Substitutions in a nanobody designed against an Asticcacaulis DUF559 protein

The target is a DUF559 domain-containing protein from an unclassified Asticcacaulis, and the sequence used may cover just one domain. The site spans strands and neighbouring helices, with a hydrophobic patch bordered by charged residues.

Target sequence: MSLPERLLWARLKHRDKGLPVFKRQYPFAPYVFDFYCAKLKLIIEIDGWSHNVGDQPEKDEFRDAFLLERGFEIMRISAQDILSDPDDIADGIYRYTAERVRQRH

Starting binder, a 117-residue nanobody: EVQLVESGGGLVQPGGSLRLSCVGSGRITYIRSMGWYRQAPGQEPEFLARIKFSGSTNYADSVKGRFTISRDLAKSTVYLQMDYLKPEDTAVYYCNAHYGSGDEEAWGQGTQVTVSS

Structure prediction before any mutation:
């Protein structure tokens, strides 16, 4: 598990302040999501350039369209932003998920 | 690419209030920050306010206490509540966003605010 992933998971794994449950490394064949909130069908992916060999924009575009059509929401967060201030990012996720939960009412 | 559209500008009397809106479009759910700037004719652009993904805010001294930035993350929308408006607040108001790994930047087209009796 990468350092940005570890830093963010440390803040998501607890249900403090009414944060919905997240799972890490969630399998959805043929994909694996970095973090997943089933309540909101929210995928969180850490975005960086460490895997240039596997970077295929056309394939990512098809995957995103496939997932969006099936009701998933995808949030891509910069690895650099997590490394710079993981508490800041976690606060933003908390606020976003709180807004989404309220909209479901 | 993020596209920004401002609205809510108009004519208002001194002491009045206006609420500007800026709606972001595109397939993104993570915007690092959004902010507001203004430019009056013949003057340099002026920073007003910025709100980060976390909700942390920053204001220019010239508007602190009178202007309030807020947002709705689910709607990709940022707002600027402007109270106690003065003739000196007359300008075109621009919305700005920073996003992506490369610190990409987007700007709206601007909305005119005129404070006059």
């Amino acid at each position: 598990m990468s350092l940005p992933e570890r830093l963010l998971w440390a803040r998501l794994k607890h249900r403090d302040k009414g944060l919905p449950v997240f799972k890490r490394q969630y399998p959805f064949a043929p994909y694996v999501f970095d973090f997943y909130c089933a309540k909101l069908k929210l995928i969180i992916e850490i975005d960086g350039w460490s895997h240039n060999v596997g970077d295929q924009p056309e394939k990512d575009e098809f995957r995103d369209a496939f997932l969006l059509e099936r009701g998933f929401e995808i949030m891509r967060i910069s690895a650099q932003d997590i490394l710079s201030d993981p508490d800041d990012i976690a606060d933003g996720i908390y606020r976003y998920t709180a807004e989404r939960v309220r909209q479901r009412h | 690419e993020v596209q920004l559209v401002e609205s809510g500008g108009g004519l208002v009397q001194p002491g009045g209030s206006l609420r500007l809106s800026c709606v972001g479009s595109g397939r993104i759910t993570y915007i690092r920050s959004m902010g507001w700037y203004r430019q009056a004719p013949g003057q340099e652009p002026e920073f007003l306010a910025r709100i980060k993904f976390s909700g942390s805010t920053n204001y220019a001294d010239s508007v602190k206490g009178r202007f309030t930035i807020s947002r709705d993350l689910a709607k990709s929308t940022v707002y600027l509540q402007m109270d106690y408006l003065k003739p000196e607040d007359t300008a075109v108001y621009y919305c700005n966003a920073h996003y992506g790994s490369g610190d990409e930047e987007a700007w709206g087209q601007g909305t005119q605010v005129t404070v006059s009796s």

Numbering runs sequentially along each chain and follows no antibody scheme. All structures and binding changes described here are computed by a model, and none is measured.

In the starting complex, the binder's CDR1 lies along target residues E73 to I77 and reaches D81. CDR2 faces the target helix carrying D88, G92 and R95, and a framework loop meets that helix further along, at Y96 and E99. In each round a script alters the incumbent, meaning the best design so far, and the variant is compared with it.

Round 1 changes T to V at position 29, F to L at position 53 and S to T at position 56. Predicted affinity falls sharply. In CDR1, T29 rests on target E73 and M75 and hydrogen-bonds to the I74 backbone. In CDR2, F53 sits against target M75, I89, G92 and I93, while S56 grazes D88. The variant has no reliable placement. The smaller leucine may cover the hydrophobic patch poorly, but the substitutions are not separated here.

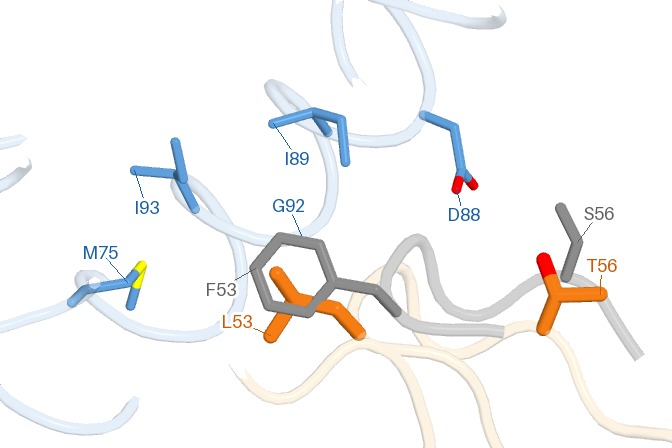
F to L at position 53 and S to T at position 56 near target M75, D88 and I89, with old side chains gray, new ones orange and target residues blue. Dashes in these pictures mark polar contacts in a single prediction; the text goes by what most predictions agree on, which may be fewer bonds.

Round 2 tries S to D at position 54, which is predicted to be strongly deleterious. This CDR2 serine touches and hydrogen-bonds to target D88, and its backbone bonds to target R95. Aspartate would put a negative charge beside that of D88, and repulsion is a plausible reason why the model finds no convincing complex.

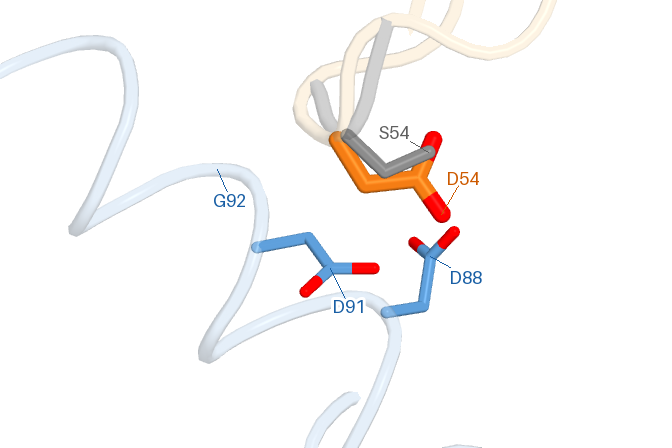
S to D at position 54, overlaid on the earlier pose, with target D88, D91 and G92.

In round 3, Y to F at position 30 comes out far behind in the prediction. The CDR1 tyrosine lies against target R76, I77 and I89 and hydrogen-bonds to D81. Phenylalanine keeps the ring and lacks only the hydroxyl, yet the binding mode becomes uncertain. This suggests that the bond to D81 helps fix the loop in place.

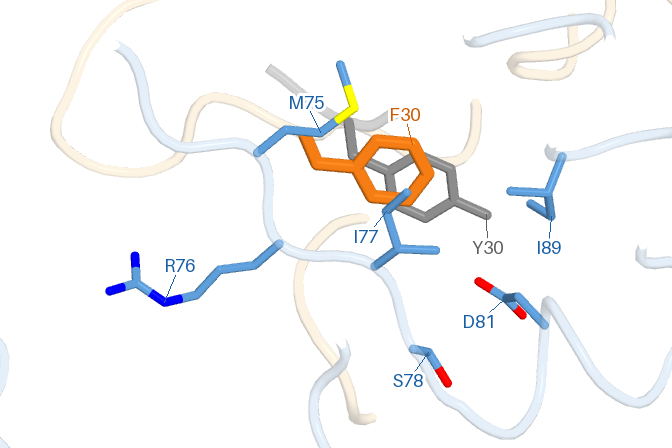
Y to F at position 30, with target R76, I77, D81 and I89.

Round 4 makes S to R at position 56, and predicted affinity rises. Where serine scarcely reaches target D88, arginine forms salt bridges with D88 and D91. A long, positively charged side chain seems well suited to this acidic face of the helix. The R56 design becomes the incumbent.

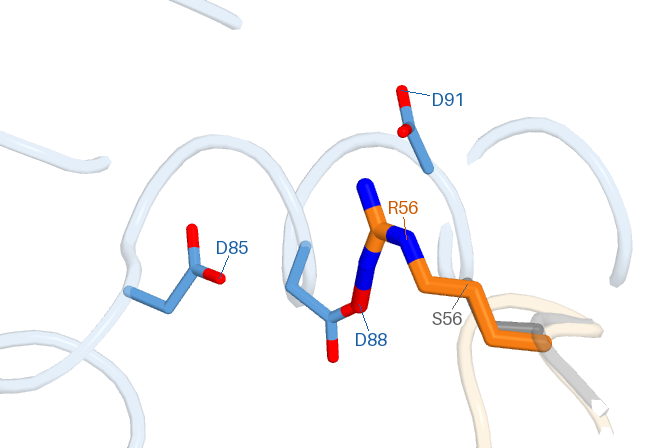
S to R at position 56, with target D85, D88 and D91.

Round 5 combines I to P at position 28, Y to H at position 30 and F to S at position 53. The variant is far less likely to bind, by the model, and its position is unresolved. Binder I28 has no lasting target contact, though proline could distort CDR1. The other substitutions put smaller, more polar groups where the binder's rings cover target M75, I77 and I89, probably giving up hydrophobic burial.

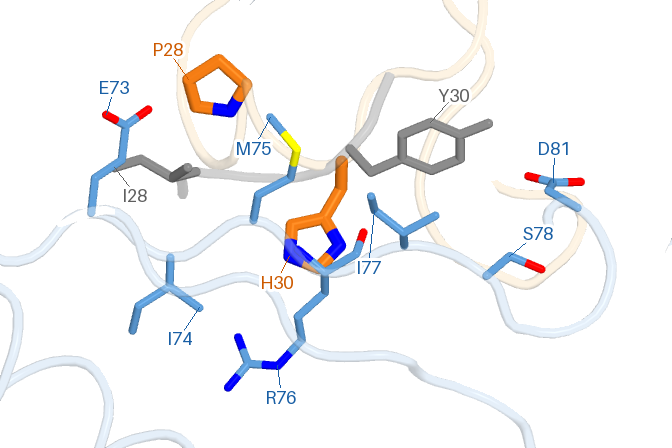
Y to H at position 30 and I to P at position 28, overlaid on the earlier pose, with target E73 to S78 and D81.

Round 6, S to Y at position 54, underperforms heavily in silico. Serine fits close against target D88, and the tyrosine variant yields no dependable structure of the complex. Tyrosine also offers a hydroxyl, so the likelier problem is a bulky ring where CDR2 approaches the helix.

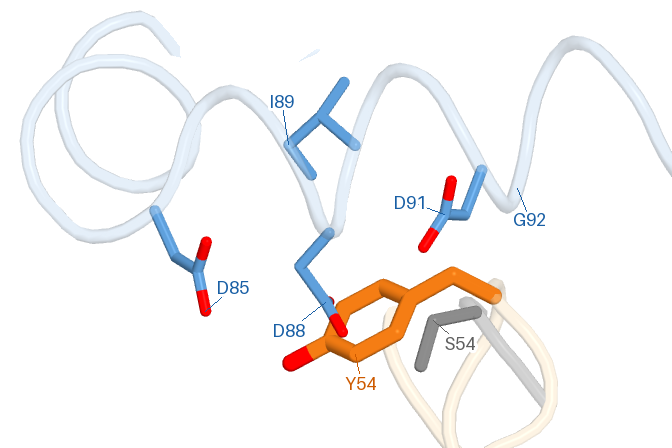
S to Y at position 54, overlaid on the earlier pose, with target D88, D91 and G92.

Round 7 pairs F to D at position 53 with G to W at position 55, and predicted affinity drops steeply. Aspartate would bring a charge to the nonpolar target surface under F53. Tryptophan adds bulk where the binder's glycine only brushes target R95, and may strain the CDR2 turn. Either could explain why the model cannot place the variant.

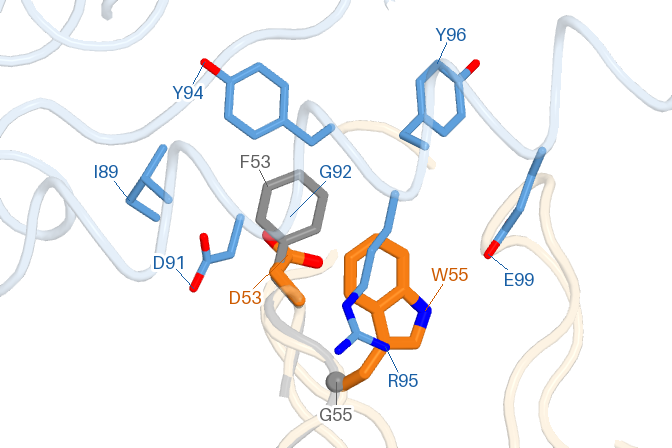
F to D at position 53 and G to W at position 55, overlaid on the earlier pose, with target I89, G92 and R95.

In round 8, K to N at position 52 and S to I at position 54 are together predicted to be highly deleterious. No clear binding mode remains. Binder K52 makes only marginal contact with target D88 in this incumbent, whereas S54 hydrogen-bonds to it. Crowding by the branched isoleucine would fit round 6, although losing a positive charge near the acidic helix may also matter.

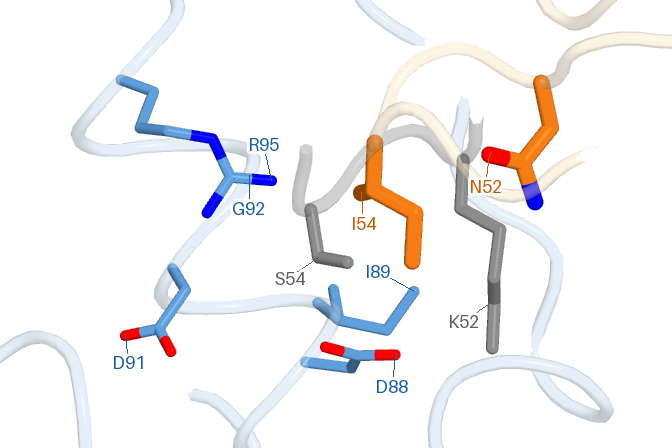
S to I at position 54 and K to N at position 52, with target D88, G92 and R95.

Round 9 introduces F to I at position 53, G to I at position 55 and G to S at position 100. It lands well behind the incumbent in the prediction, without a trustworthy pose. Binder G55 and CDR3 residue G100 only skim target R95 and S78, respectively. Isoleucine may be unable to match the flat ring of F53 against target G92 and its neighbours, and replacing the glycines could also reshape the loops.

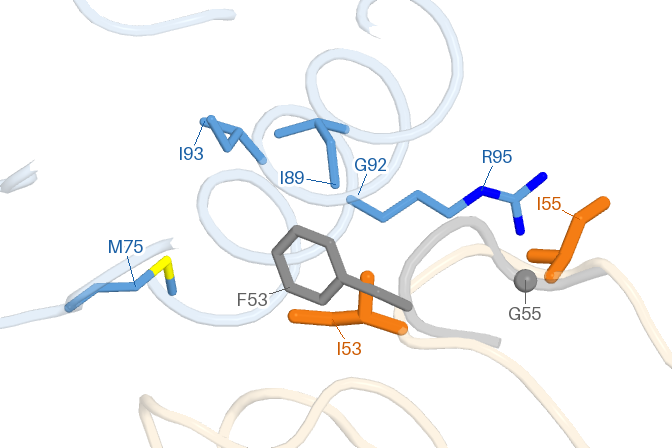
F to I at position 53 and G to I at position 55, overlaid on the earlier pose, with target M75, I89, G92 and R95.

With Y to T at position 30 and S to D at position 101, round 10 is much less likely to bind, by the model. Its contacts cannot be read with confidence. Threonine is probably too short to both cover target I77 and reach D81, as Y30 does. In CDR3, S101 touches target S78 and hydrogen-bonds to D47, so aspartate there would set acid against acid.

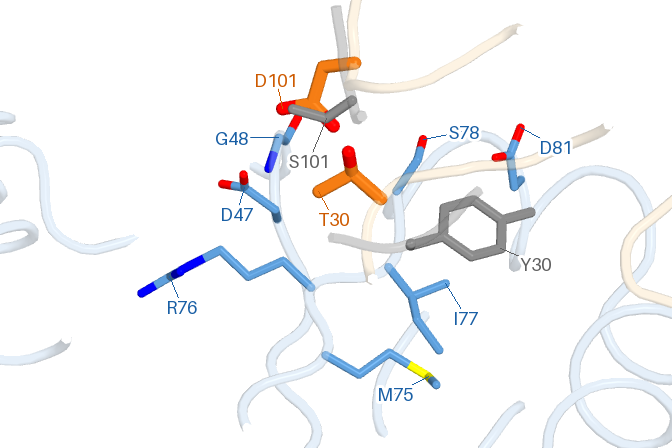
S to D at position 101 and Y to T at position 30, overlaid on the earlier pose, with target D47, I77, S78 and D81.

Round 11 changes S to G at position 54 and H to I at position 98, and outperforms the incumbent in silico. G54 hydrogen-bonds through its backbone to target D88 and R95. Binder K52 gains a salt bridge to target D85 and contact with D88, and framework A74 settles against target E99. Removing the side chain may let CDR2 sit more snugly. Position 98, in CDR3, has no consistent target contact before or after, but could act indirectly. Both substitutions are carried forward.

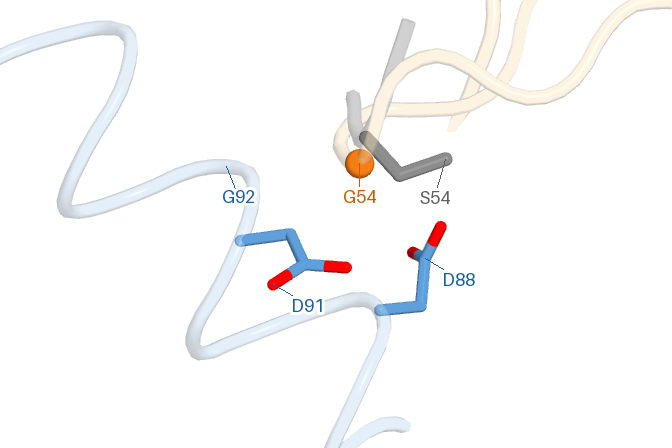
S to G at position 54, with target D88, D91 and G92.

Round 12 tests Y to F at position 30, R to Y at position 56 and S to H at position 101. Predicted affinity falls a long way. F30 stays on target I77 and I89 but loses R76 and the bond to D81. Y56 touches target D88 and hydrogen-bonds to D91, replacing the salt bridges that R56 now makes with D85 and D88. H101 holds no regular contact, where serine lightly met target D47 and S78, and binder A74 stops packing against E99. The lost polar pairings probably add up.

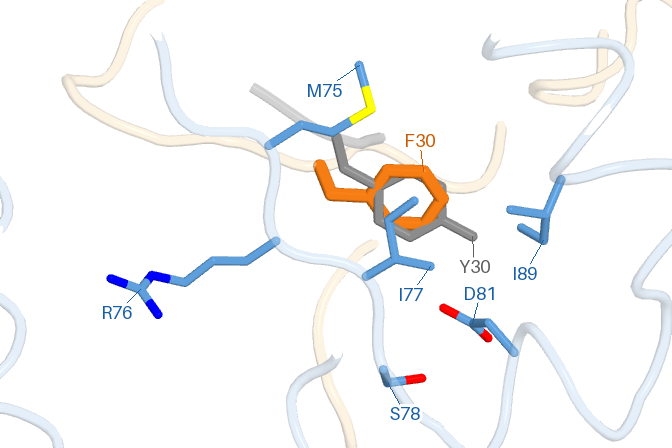
Y to F at position 30, with target R76, I77, D81 and I89.

Round 13 places a single substitution, Y to K at position 30, and it is predicted to be severely deleterious. Lysine could in principle pair with target D81, but no well-defined complex emerges. A flexible, charged chain appears to be a poor replacement for a ring lying on target I77 and I89.

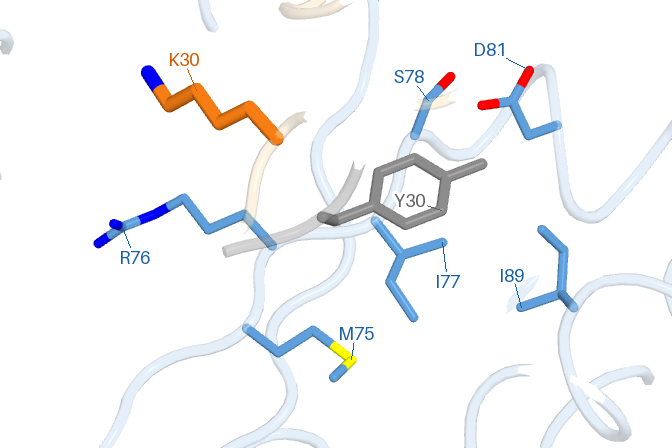
Y to K at position 30, with target I77, D81 and I89.

Round 14 brings Y to M at position 30, K to R at position 52 and R to Q at position 56. The variant greatly underperforms in silico and has no settled orientation. Methionine is hydrophobic but cannot reproduce the tyrosine's bond to target D81, and glutamine cannot form salt bridges with target D85 and D88. R52 keeps the lysine's charge, and its own effect is unknown.

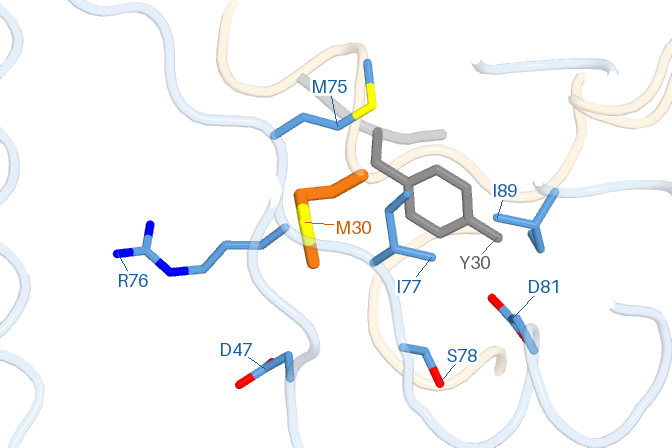
Y to M at position 30, overlaid on the earlier pose, with target I77, D81 and I89.

In round 15, R to H at position 32 and G to S at position 54 leave the design far behind in the prediction, with no credible pose. In CDR1, R32 forms a salt bridge with target D81, which the shorter, mostly uncharged histidine is unlikely to keep. Earlier incumbents tolerate S54, so histidine is the stronger suspect, though the reversion may contribute.

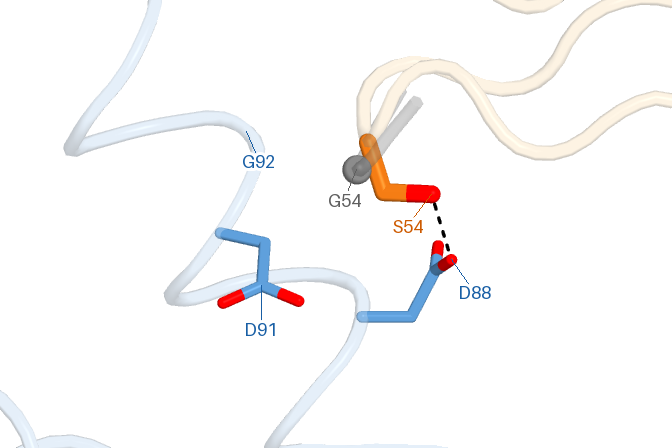
G to S at position 54, with target D88, D91 and G92.

Round 16 makes T to V at position 29, R to K at position 32 and D to G at position 103. The set is predicted to be beneficial. V29 trades the threonine's hydrogen bond to the target I74 backbone for packing against E73 and M75, and K32 preserves the salt bridge to target D81. Binder S101 gains contact with target R76 and I77, while Y30 loses its packing on D81 but keeps the hydrogen bond.

Position 103 does not engage the target steadily in either form, but glycine could loosen CDR3 or help by removing a negative charge. No single substitution can take the credit, and all three enter the incumbent. The presence of V29 here suggests that it was not the main problem in round 1.

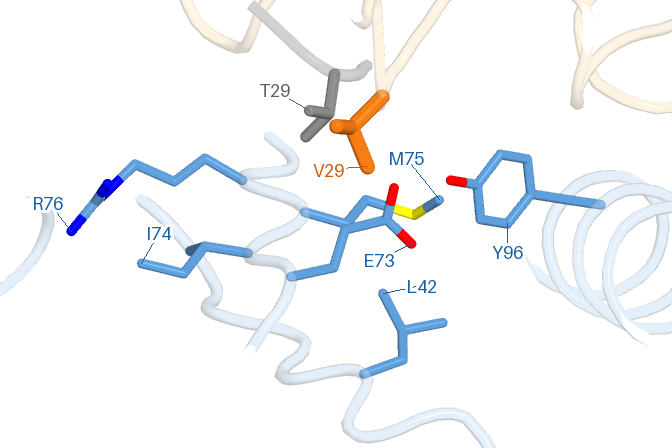
T to V at position 29, with target E73, I74 and M75.

Round 17 tries V to Y at position 29, G to R at position 54 and S to G at position 101. By the model, binding becomes far less likely, and the interface is undefined. Tyrosine may overfill the valine's place on target E73 and M75, and glycine removes the serine side chain beside target D47. Arginine would complement target D88 in charge, but its size may be the obstacle, as with other large residues at position 54.

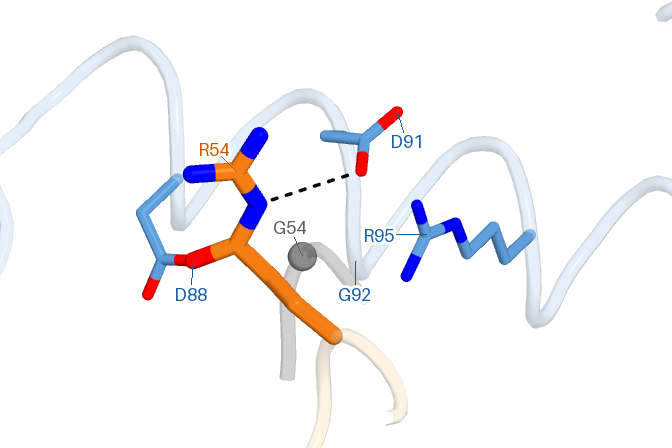
G to R at position 54, with target D88, D91, G92 and R95.

Round 18 applies Y to F at position 30 to the current incumbent, and predicted affinity falls. The ring still lies on target I77 and I89, but the hydrogen bond to D81 is gone. Binder S101 also loses packing against target D47 and R76, as does A74 against target Q103. The penalty is milder than in round 3, perhaps because the rest of the interface now holds together better.

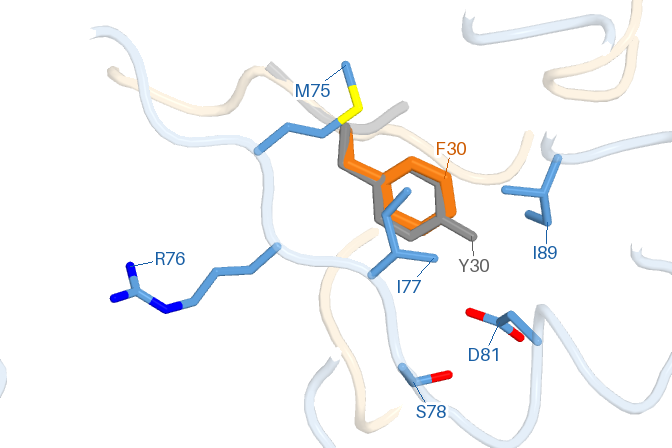
Y to F at position 30, with target R76, I77, D81 and I89.

Round 19 swaps R to K at position 56, which is predicted to be roughly neutral. In this incumbent the arginine's salt bridge is to target D85, and lysine makes the same pairing. Charge therefore seems to matter more than the group that carries it. The incumbent keeps R56.

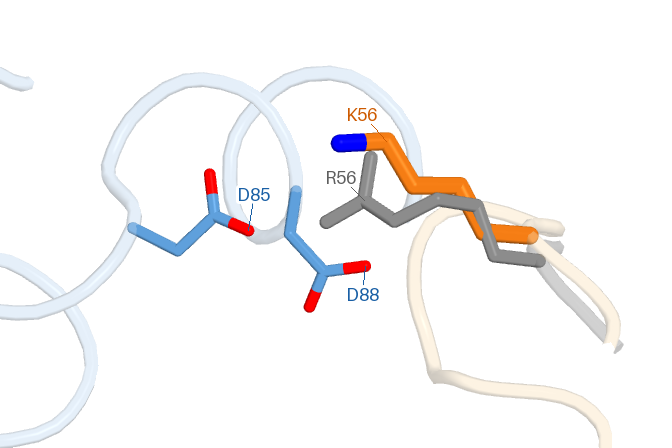
R to K at position 56, with target D85 and D88.

The best design overall is the one from round 16, which comes out far ahead of the start in the prediction and has a confidently modelled interface. Its new residues are V29, K32, G54, R56, I98 and G103.

Final sequence: EVQLVESGGGLVQPGGSLRLSCVGSGRIVYIKSMGWYRQAPGQEPEFLARIKFGGRTNYADSVKGRFTISRDLAKSTVYLQMDYLKPEDTAVYYCNAIYGSGGEEAWGQGTQVTVSS

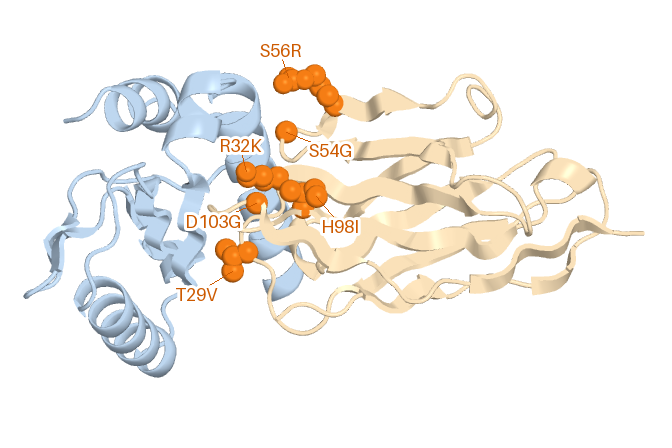
The whole final complex, with the target pale blue, the binder pale orange and side chains that differ from the start as orange spheres.

The predictions favor a binder with aromatic residues over the target's hydrophobic patch. Position 30 does best as tyrosine, with its ring on target I77 and I89 and its hydroxyl at D81. Binder F53 covers target M75, I89, G92 and I93, and every variant replacing it fares far worse, though none changes it alone. Around this core, the model prefers positive side chains facing the target's aspartates: lysine or arginine at position 32 for D81 and at position 56 for the D85 to D91 stretch, supported by K52.

Small residues are favored where the chains come close, with glycine or serine at position 54, valine or threonine at 29 and serine at 101. Framework L73 and A74 extend the interface along the target helix. The predictions argue against bulk at position 54, acidic residues facing target D88 or probably D47, and losing the polar links to D81. Large residues at position 55 also look risky, although they appear only alongside other substitutions.